# Designing a minibinder against a NUDIX hydrolase

The target is a NUDIX hydrolase: MAKLSAGLLVYRNTPRGPEFLLAHPGGPLFVRRDEGWWSVPKGEPEPGEALLQAALREFSEETGLTPSGPYLELQPITQKGGKQVHCWACEGAFDGGQVKANTFRMEWPPRSGKFGEFAEVDRIEWFDAGTARVKINAAQADLITELERLLQARSRATHQNNLL

The starting binder is: QDFFDDDDDEELMKDLFEDMLEDVLKFIKEELKDGSLDEEEAKEIIIAFIKFFVIIYKAYESGLDPKEIVKYLNEEFDR

Modelled complex:
Amino acid sequence: MAKLSAGLLVYRNTPRGPEFLLAHPGGPLFVRRDEGWWSVPKGEPEPGEALLQAALREFSEETGLTPSGPYLELQPITQKGGKQVHCWACEGAFDGGQVKANTFRMEWPPRSGKFGEFAEVDRIEWFDAGTARVKINAAQADLITELERLLQARSRATHQNNLL
Amino acid sequence: QDFFDDDDDEELMKDLFEDMLEDVLKFIKEELKDGSLDEEEAKEIIIAFIKFFVIIYKAYESGLDPKEIVKYLNEEFDR
Repeated sequence: MAKLSAGLLVYRNTPRGPEFLLAHPGGPLFVRRDEGWWSVPKGEPEPGEALLQAALREFSEETGLTPSGPYLELQPITQKGGKQVHCWACEGAFDGGQVKANTFRMEWPPRSGKFGEFAEVDRIEWFDAGTARVKINAAQADLITELERLLQARSRATHQNNLL
Repeated sequence: QDFFDDDDDEELMKDLFEDMLEDVLKFIKEELKDGSLDEEEAKEIIIAFIKFFVIIYKAYESGLDPKEIVKYLNEEFDR
């Protein structure tokens, strides 16, 4: 069976357009990684867990933040190995910067006897759409493009409604 | 679609390898200098690093993200 993952793409509106909240992987392997290494917070559902519930739980576990709705469902994407990622979007107002919610322990270098404790996500940041597509895992870039289009369509509808 | 993923992944893995290797070599150099490590131990760390990276590369190609890779490594190397 194909593996499933559920994620949450948080956005905010700014005068210059929407921005998207991405997460950077912590730990000694990834500390200097940048372009292509950011992602939406995501993870596998627990047995019996609905995918939206998994997306919200994983976001909170990884960032320490509590999202709120409404939630927009995005088109699923397929990553290598046939992994499907189901993603929702919501508006949020969180500060960017360093985070340390869930942690892991790792020996680095291997067989060195040196152990550290590292955040699973060490940083969250807001990026405009163009930058977000460069920062994010390439398999996830279509999530940014889709959400940008949905937000533009919403903005057009709002302008028409403001004719009053 | 798979077409673009292979090229991007190769470059990302090369950059990761180079950074990880730089960290390992810096550690070895410092530990050899102060006598905390001998050349035999340094060789074993380099060999372990190469095996470690092969596992990371395979995991990444299978579609594991950084969080999943770390979990996999810890389960494989937990004493």

All structures and changes in binding described here are computed by a model, not measured.

## F49Y

Binder F49, in helix 2, rests against target W108. What does adding a hydroxyl do?

The predicted effect is strongly negative. Y49 still meets target W108, while binder M13 loses target W37. The contacts explain little, though the hydroxyl may sit poorly in nonpolar surroundings.

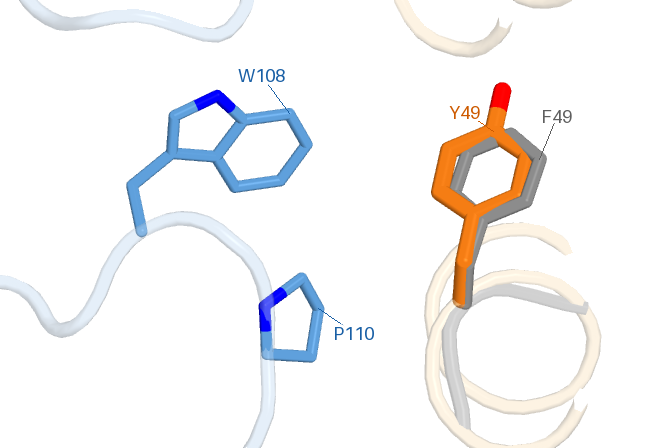
Binder F49Y beside target W108 and P110, with the old side chain gray, the new one orange and target residues blue. In every panel, a dashed line is a polar contact in that particular model; the text follows the consensus of the predictions, so the two can differ.

## L12G, L16T, F52W, D65N

Binder L12 touches target W37, L16 touches target F30, R33 and W37, F52 lies against target W108 and P110, and D65 pairs with target K42. What if all four change?

The variant comes out far behind in the prediction. The pose shifts: W52 adds target M106 and N65 forms hydrogen bonds, but G12 loses contact and T16 keeps only target R33. Uncovering the target's aromatic rings may be costly, though no replacement is isolated.

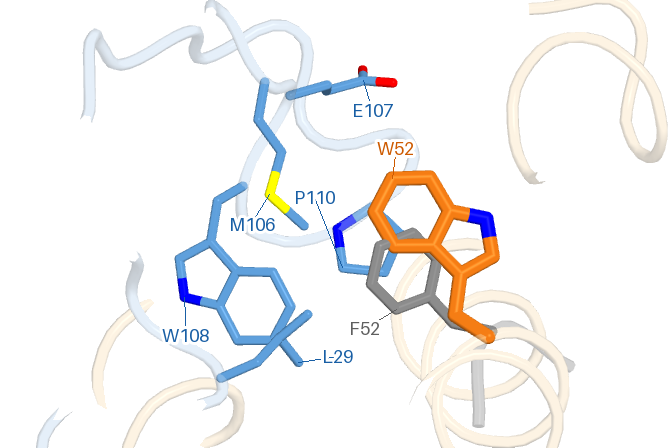
Binder F52W among target M106, W108 and P110.

## P66G

Binder P66, in helix 3, sits against target P25, F30 and W37. How does glycine fare there?

It is predicted to improve binding, and P66G joins the running best. G66 only grazes those residues, but neighboring D65 gains target S39 and N137, and binder D15 pairs with target R33. A freer backbone may let the adjoining loop settle closer.

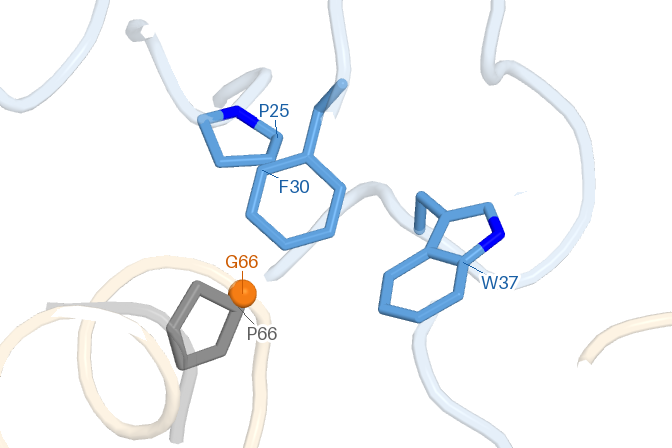
Binder P66G near target P25, F30 and W37.

## D19W, F49I, F52V, D65V

Binder D19 pairs with target R32 and R33, and D65 engages target S39, K42, N137 and Q140. Binder F52 and, faintly, F49 touch target W108 and P110. Can these nonpolar replacements serve?

The prediction is about level, so the running best stays. W19 spreads over target P28, L29, V31 and R32, I49 meets target W108 and P110, V52 keeps target P110, and V65 keeps target N137. New packing may offset the lost salt bridges.

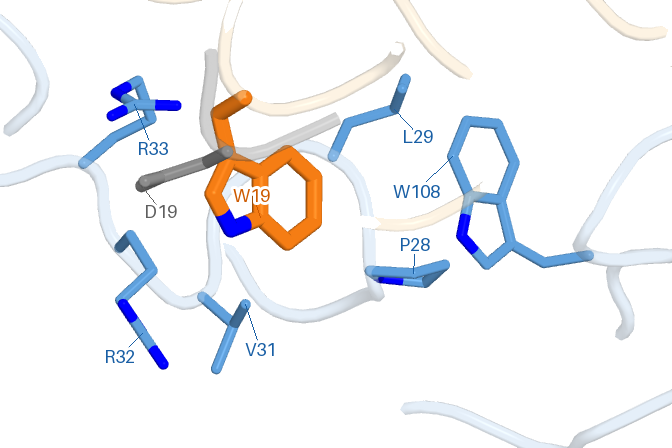
Binder D19W with target P28, L29, V31, R32 and R33.

## Y60K

Binder Y60, in helix 2, leans on target W37. What happens with lysine?

Predicted binding hardly moves, and the variant is set aside. K60 still lies against target W37 and hydrogen-bonds to the backbone of target G36. Its long carbon chain probably stands in for the ring.

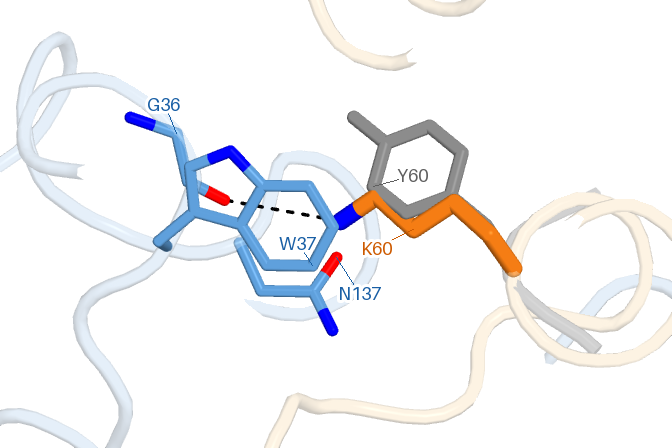
Binder Y60K beside target G36 and W37.

## D2N, F4W, M13Q, D23N

Binder D2 and F4 have no regular partners, M13 touches target W37, and D23 engages target R32 and W108. How do these replacements play out?

They are predicted to weaken binding sharply. N2 and W4 stay uninvolved, Q13 leaves target W37, and N23 keeps a hydrogen bond to target W108 but loses the salt bridge to target R32. Either loss in helix 1 could be responsible.

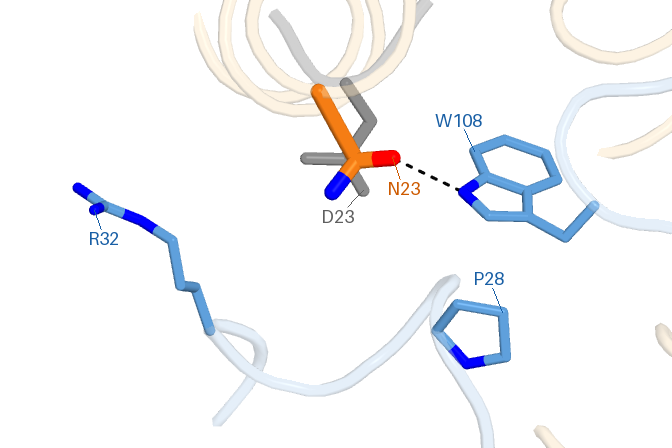
Binder D23N with target R32 and W108.

## F4E, F52S, E68A, Y72F

Binder F52 covers target W108 and P110, E68 pairs with target K42 and K83, and F4 and Y72 lie outside the interface. What follows from replacing them?

The result is roughly a tie in silico, and nothing is kept. S52 merely brushes target P110, while A68, E4 and F72 have no lasting contacts. Neither the ring at binder position 52 nor the charge at 68 appears essential.

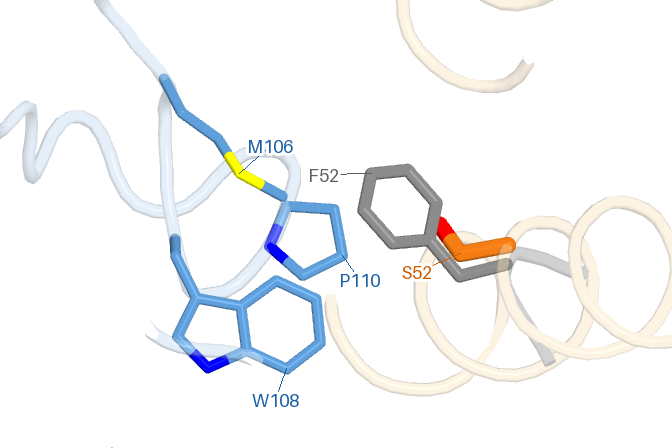
Binder F52S near target M106, W108 and P110.

## D2N, L64Y, V70P, L73Y

Binder V70 touches target F30 and F104. Binder L64 skims target Q79, K83 and N137, L73 skims target L29 and M106, and D2 is free. Where does this variant land?

It lands about even in the prediction and is not adopted. P70 meets target F104 and M106, Y64 meets target K83, and N2 and Y73 lack partners. Proline may preserve enough nonpolar contact to make up for its awkwardness in a helix.

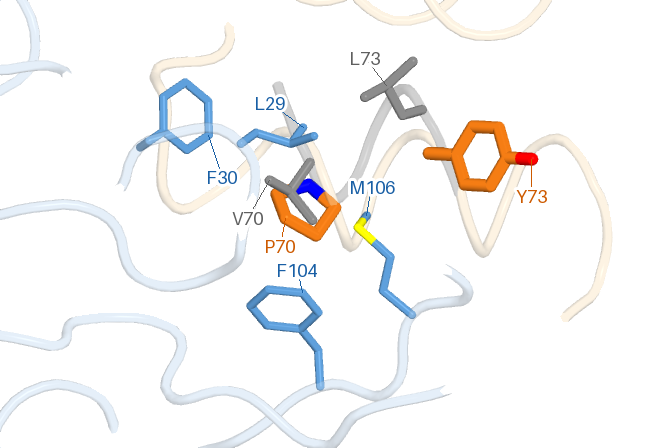
Binder V70P and L73Y with target L29, F30, F104 and M106.

## F52Q, Y60K, S62E, K67I

Binder K67 forms salt bridges with target E58 and E62 and also contacts target K42 and E120. Binder F52 touches target W108 and P110, Y60 touches target W37, and S62 grazes target Q79. What does this combination do?

It outperforms the running best in silico, and all four replacements carry forward. I67 nestles against target A23, P25 and V121, Q52 keeps target W108, K60 keeps target W37, and binder E62 skims target K80 and G81. Isoleucine may suit that nonpolar patch, especially as binder K71 pairs with target E58 and E62 in this design, but the credit cannot be assigned to one replacement.

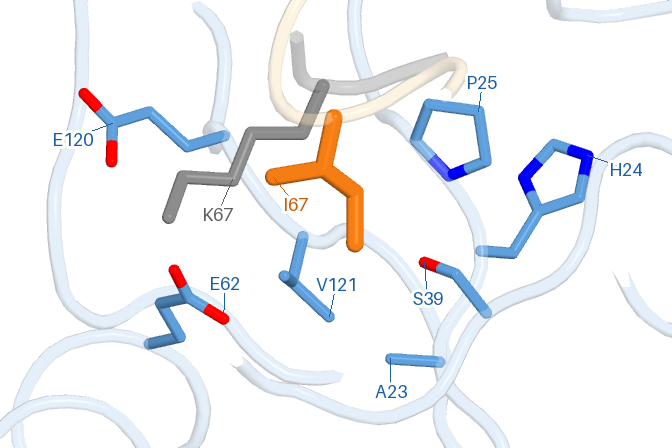
Binder K67I among target A23, P25, E62, E120 and V121.

## M20L

Binder M20, in helix 1, contacts target L29 and W108. Does leucine behave differently?

The predicted effect is negligible, so M20 stays. L20 reaches the same residues, suggesting that either medium-sized nonpolar side chain fits.

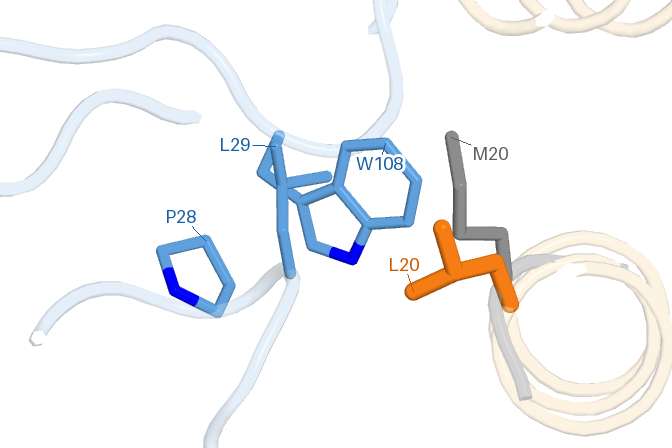
Binder M20L beside target L29 and W108.

## D15G, D38T, K51V, E62S

Binder D15 pairs with target R33, binder E62 skims target K80 and G81, and D38 and K51 lack partners. How much do these side chains matter?

Predicted binding is essentially unchanged, as is the running best. G15 and S62 only brush target R33 and K80 respectively, and T38 and V51 remain uninvolved. The lost salt bridge seems dispensable, perhaps because binder D19 also pairs with target R33.

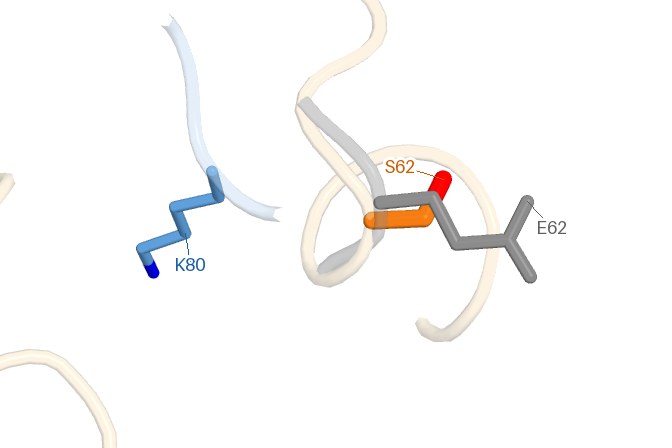
Binder E62S near target K80.

## D8R

Binder D8, in helix 1, has no consistent contact with the target. What does reversing its charge do?

The variant draws level in silico and is not kept. R8 hydrogen-bonds to the backbone of target V134, but such a peripheral bond may offer little over bonding to water.

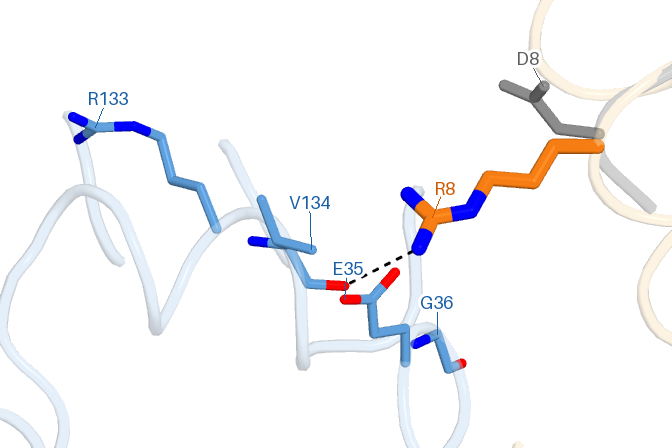
Binder D8R with target E35, G36, R133 and V134.

## D19S

Binder D19 forms salt bridges with target R32 and R33. How does serine compare?

The prediction shows little difference, and D19 stays. S19 gives up the salt bridges but hydrogen-bonds to target R32, which may be compensation enough.

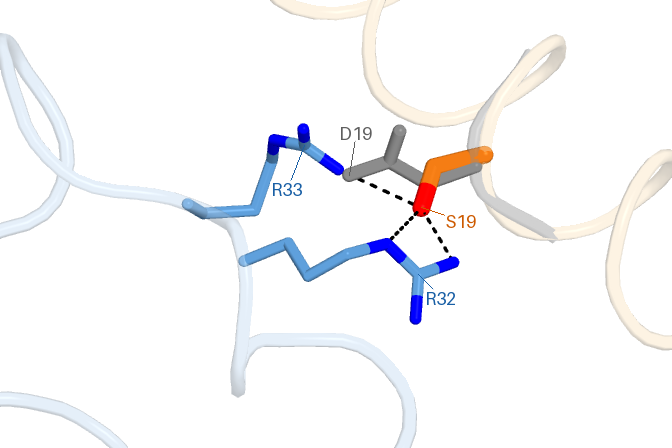
Binder D19S beside target R32 and R33.

## D15E

Binder D15 pairs with target R33. Does a longer acid change anything?

The predicted effect is neutral, so D15 remains. E15 makes the same salt bridge, the flexible arginine presumably accommodating either length.

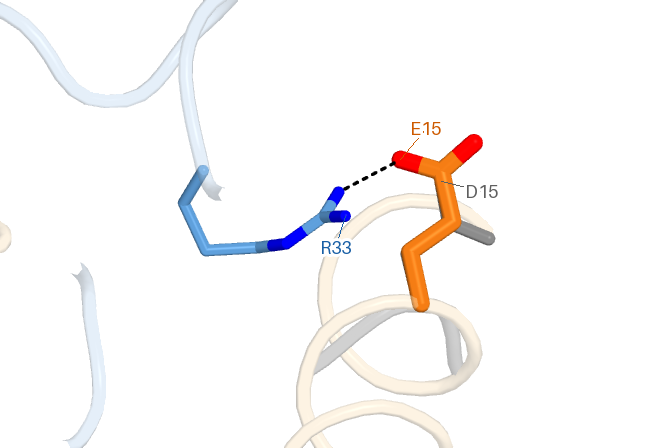
Binder D15E next to target R33.

## F4T, D9W, L16F, I45Q

Binder L16 sits among target L29, F30, R33 and W37. Binder D9 pairs with target K80, I45 touches target R111, and F4 is free. What comes of changing them together?

The variant is predicted to impair binding. F16 keeps leucine's partners, W9 only grazes target K80, Q45 bonds to the backbone of target P110, and T4 stays free. Binder M20 and D23 lose contacts with target W108, so the bulkier F16 may displace helix 1, although the other replacements could contribute.

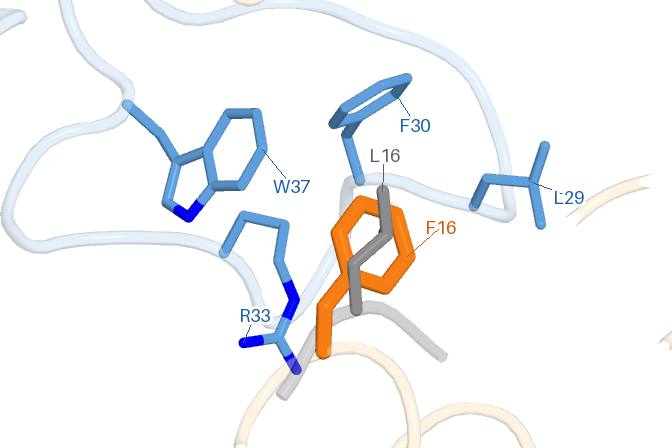
Binder L16F among target L29, F30, R33 and W37.

## D19L, E62I, I67A, E68T

Binder I67 touches target A23, P25 and V121, D19 pairs with target R32 and R33, and E68 pairs with target K42 and K83. Binder E62 skims target K80 and G81. What if the isoleucine shrinks and the acids go?

The predicted effect is heavily negative, and the model cannot place the binder reliably, so there are no contacts to read. Other variants tolerate replacing each acid, which points tentatively to I67A or to the combined loss of charge.

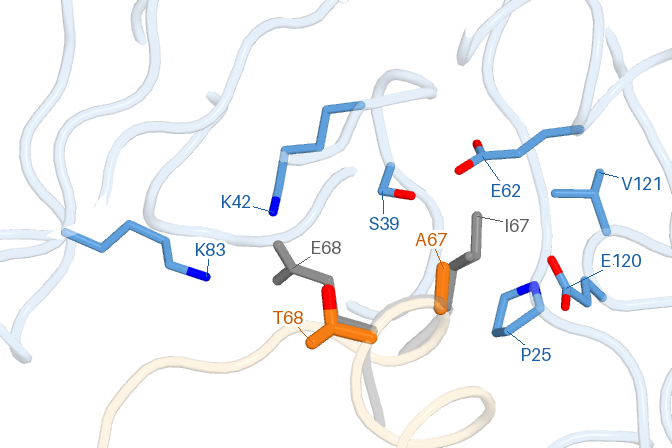
Binder I67A and E68T with target P25, K42, K83 and V121.

## L16Y

Binder L16 contacts target L29, F30, R33 and W37. How does tyrosine do in its place?

It underperforms in silico. Y16 keeps those partners and adds a hydrogen bond to the backbone of target L29, but binder D23 loses target W108 and binder D15 loses target R33. As in the variant containing L16F, a ring here seems to disturb contacts along helix 1.

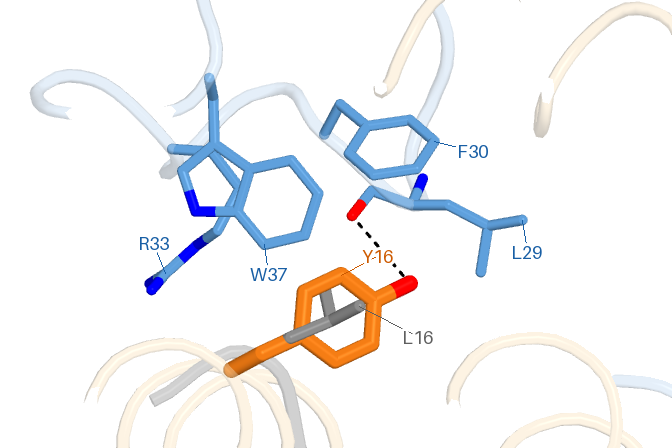
Binder L16Y among target L29, F30, R33 and W37.

## F27V, E61T, D65Y, G66M

Binder F27 lies against target P109, S112 and K114, and D65 engages target S39, K42, N137 and Q140. Binder E61 brushes target K80 and G81, as G66 does target P25, F30 and W37. How does this set fare?

It falls far behind in the prediction, with no trustworthy placement on the target. Bulk at binder positions 65 and 66 might crowd the interface, or valine might fall short of F27's partners, but no contacts are available to settle it.

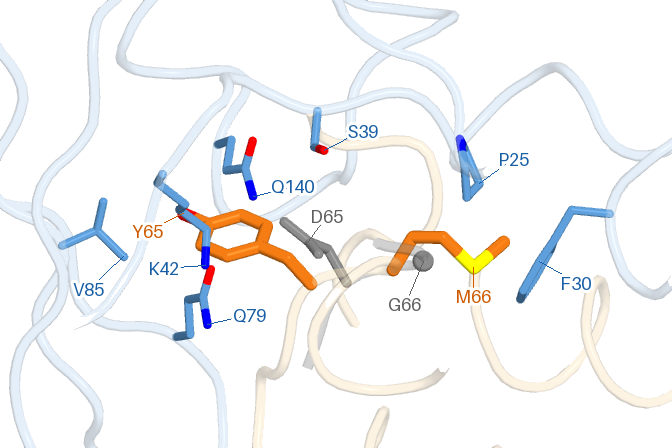
Binder D65Y and G66M, laid onto the earlier design's pose, with target P25, F30, S39, K42 and Q140.

## The resulting design

The overall best carries F52Q, Y60K, S62E, P66G and K67I, which together are predicted to strengthen binding over the start: QDFFDDDDDEELMKDLFEDMLEDVLKFIKEELKDGSLDEEEAKEIIIAFIKQFVIIYKAKEEGLDGIEIVKYLNEEFDR

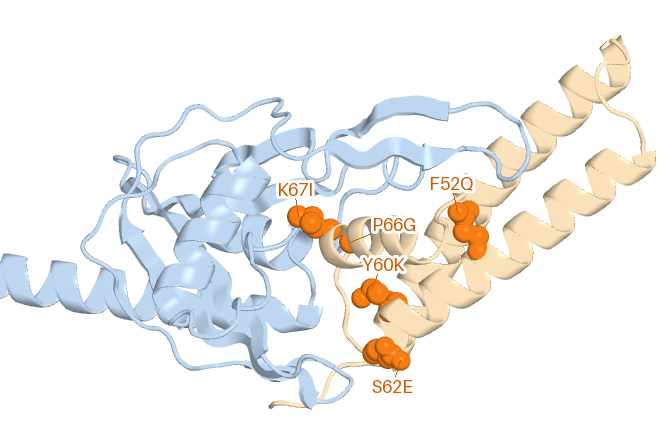
The final complex, with the target pale blue, the binder pale orange and side chains that differ from the start as orange spheres.

## What this target wants

In binder helix 1, the predictions favor aliphatic side chains at 12, 13, 16 and 20, facing target L29, F30, W37 and W108. Leucine does best of those tried at 16, and methionine or leucine serves at 20. An acid at 23, paired with target R32, and phenylalanine at 27 appear worth keeping, though both are changed only in combinations.

Around the start of binder helix 3, the predictions favor glycine at 66 and the combination that sets I67 against target A23, P25 and V121. Binder positions 15, 19, 52, 60 and 62 tolerate varied side chains, and an extra hydrogen bond is no guarantee of a predicted gain.

The predictions argue against rings at binder position 16, tyrosine at 49, and combinations that strip helix 1 of nonpolar contacts, enlarge both 65 and 66, or shrink 67 while removing several acids.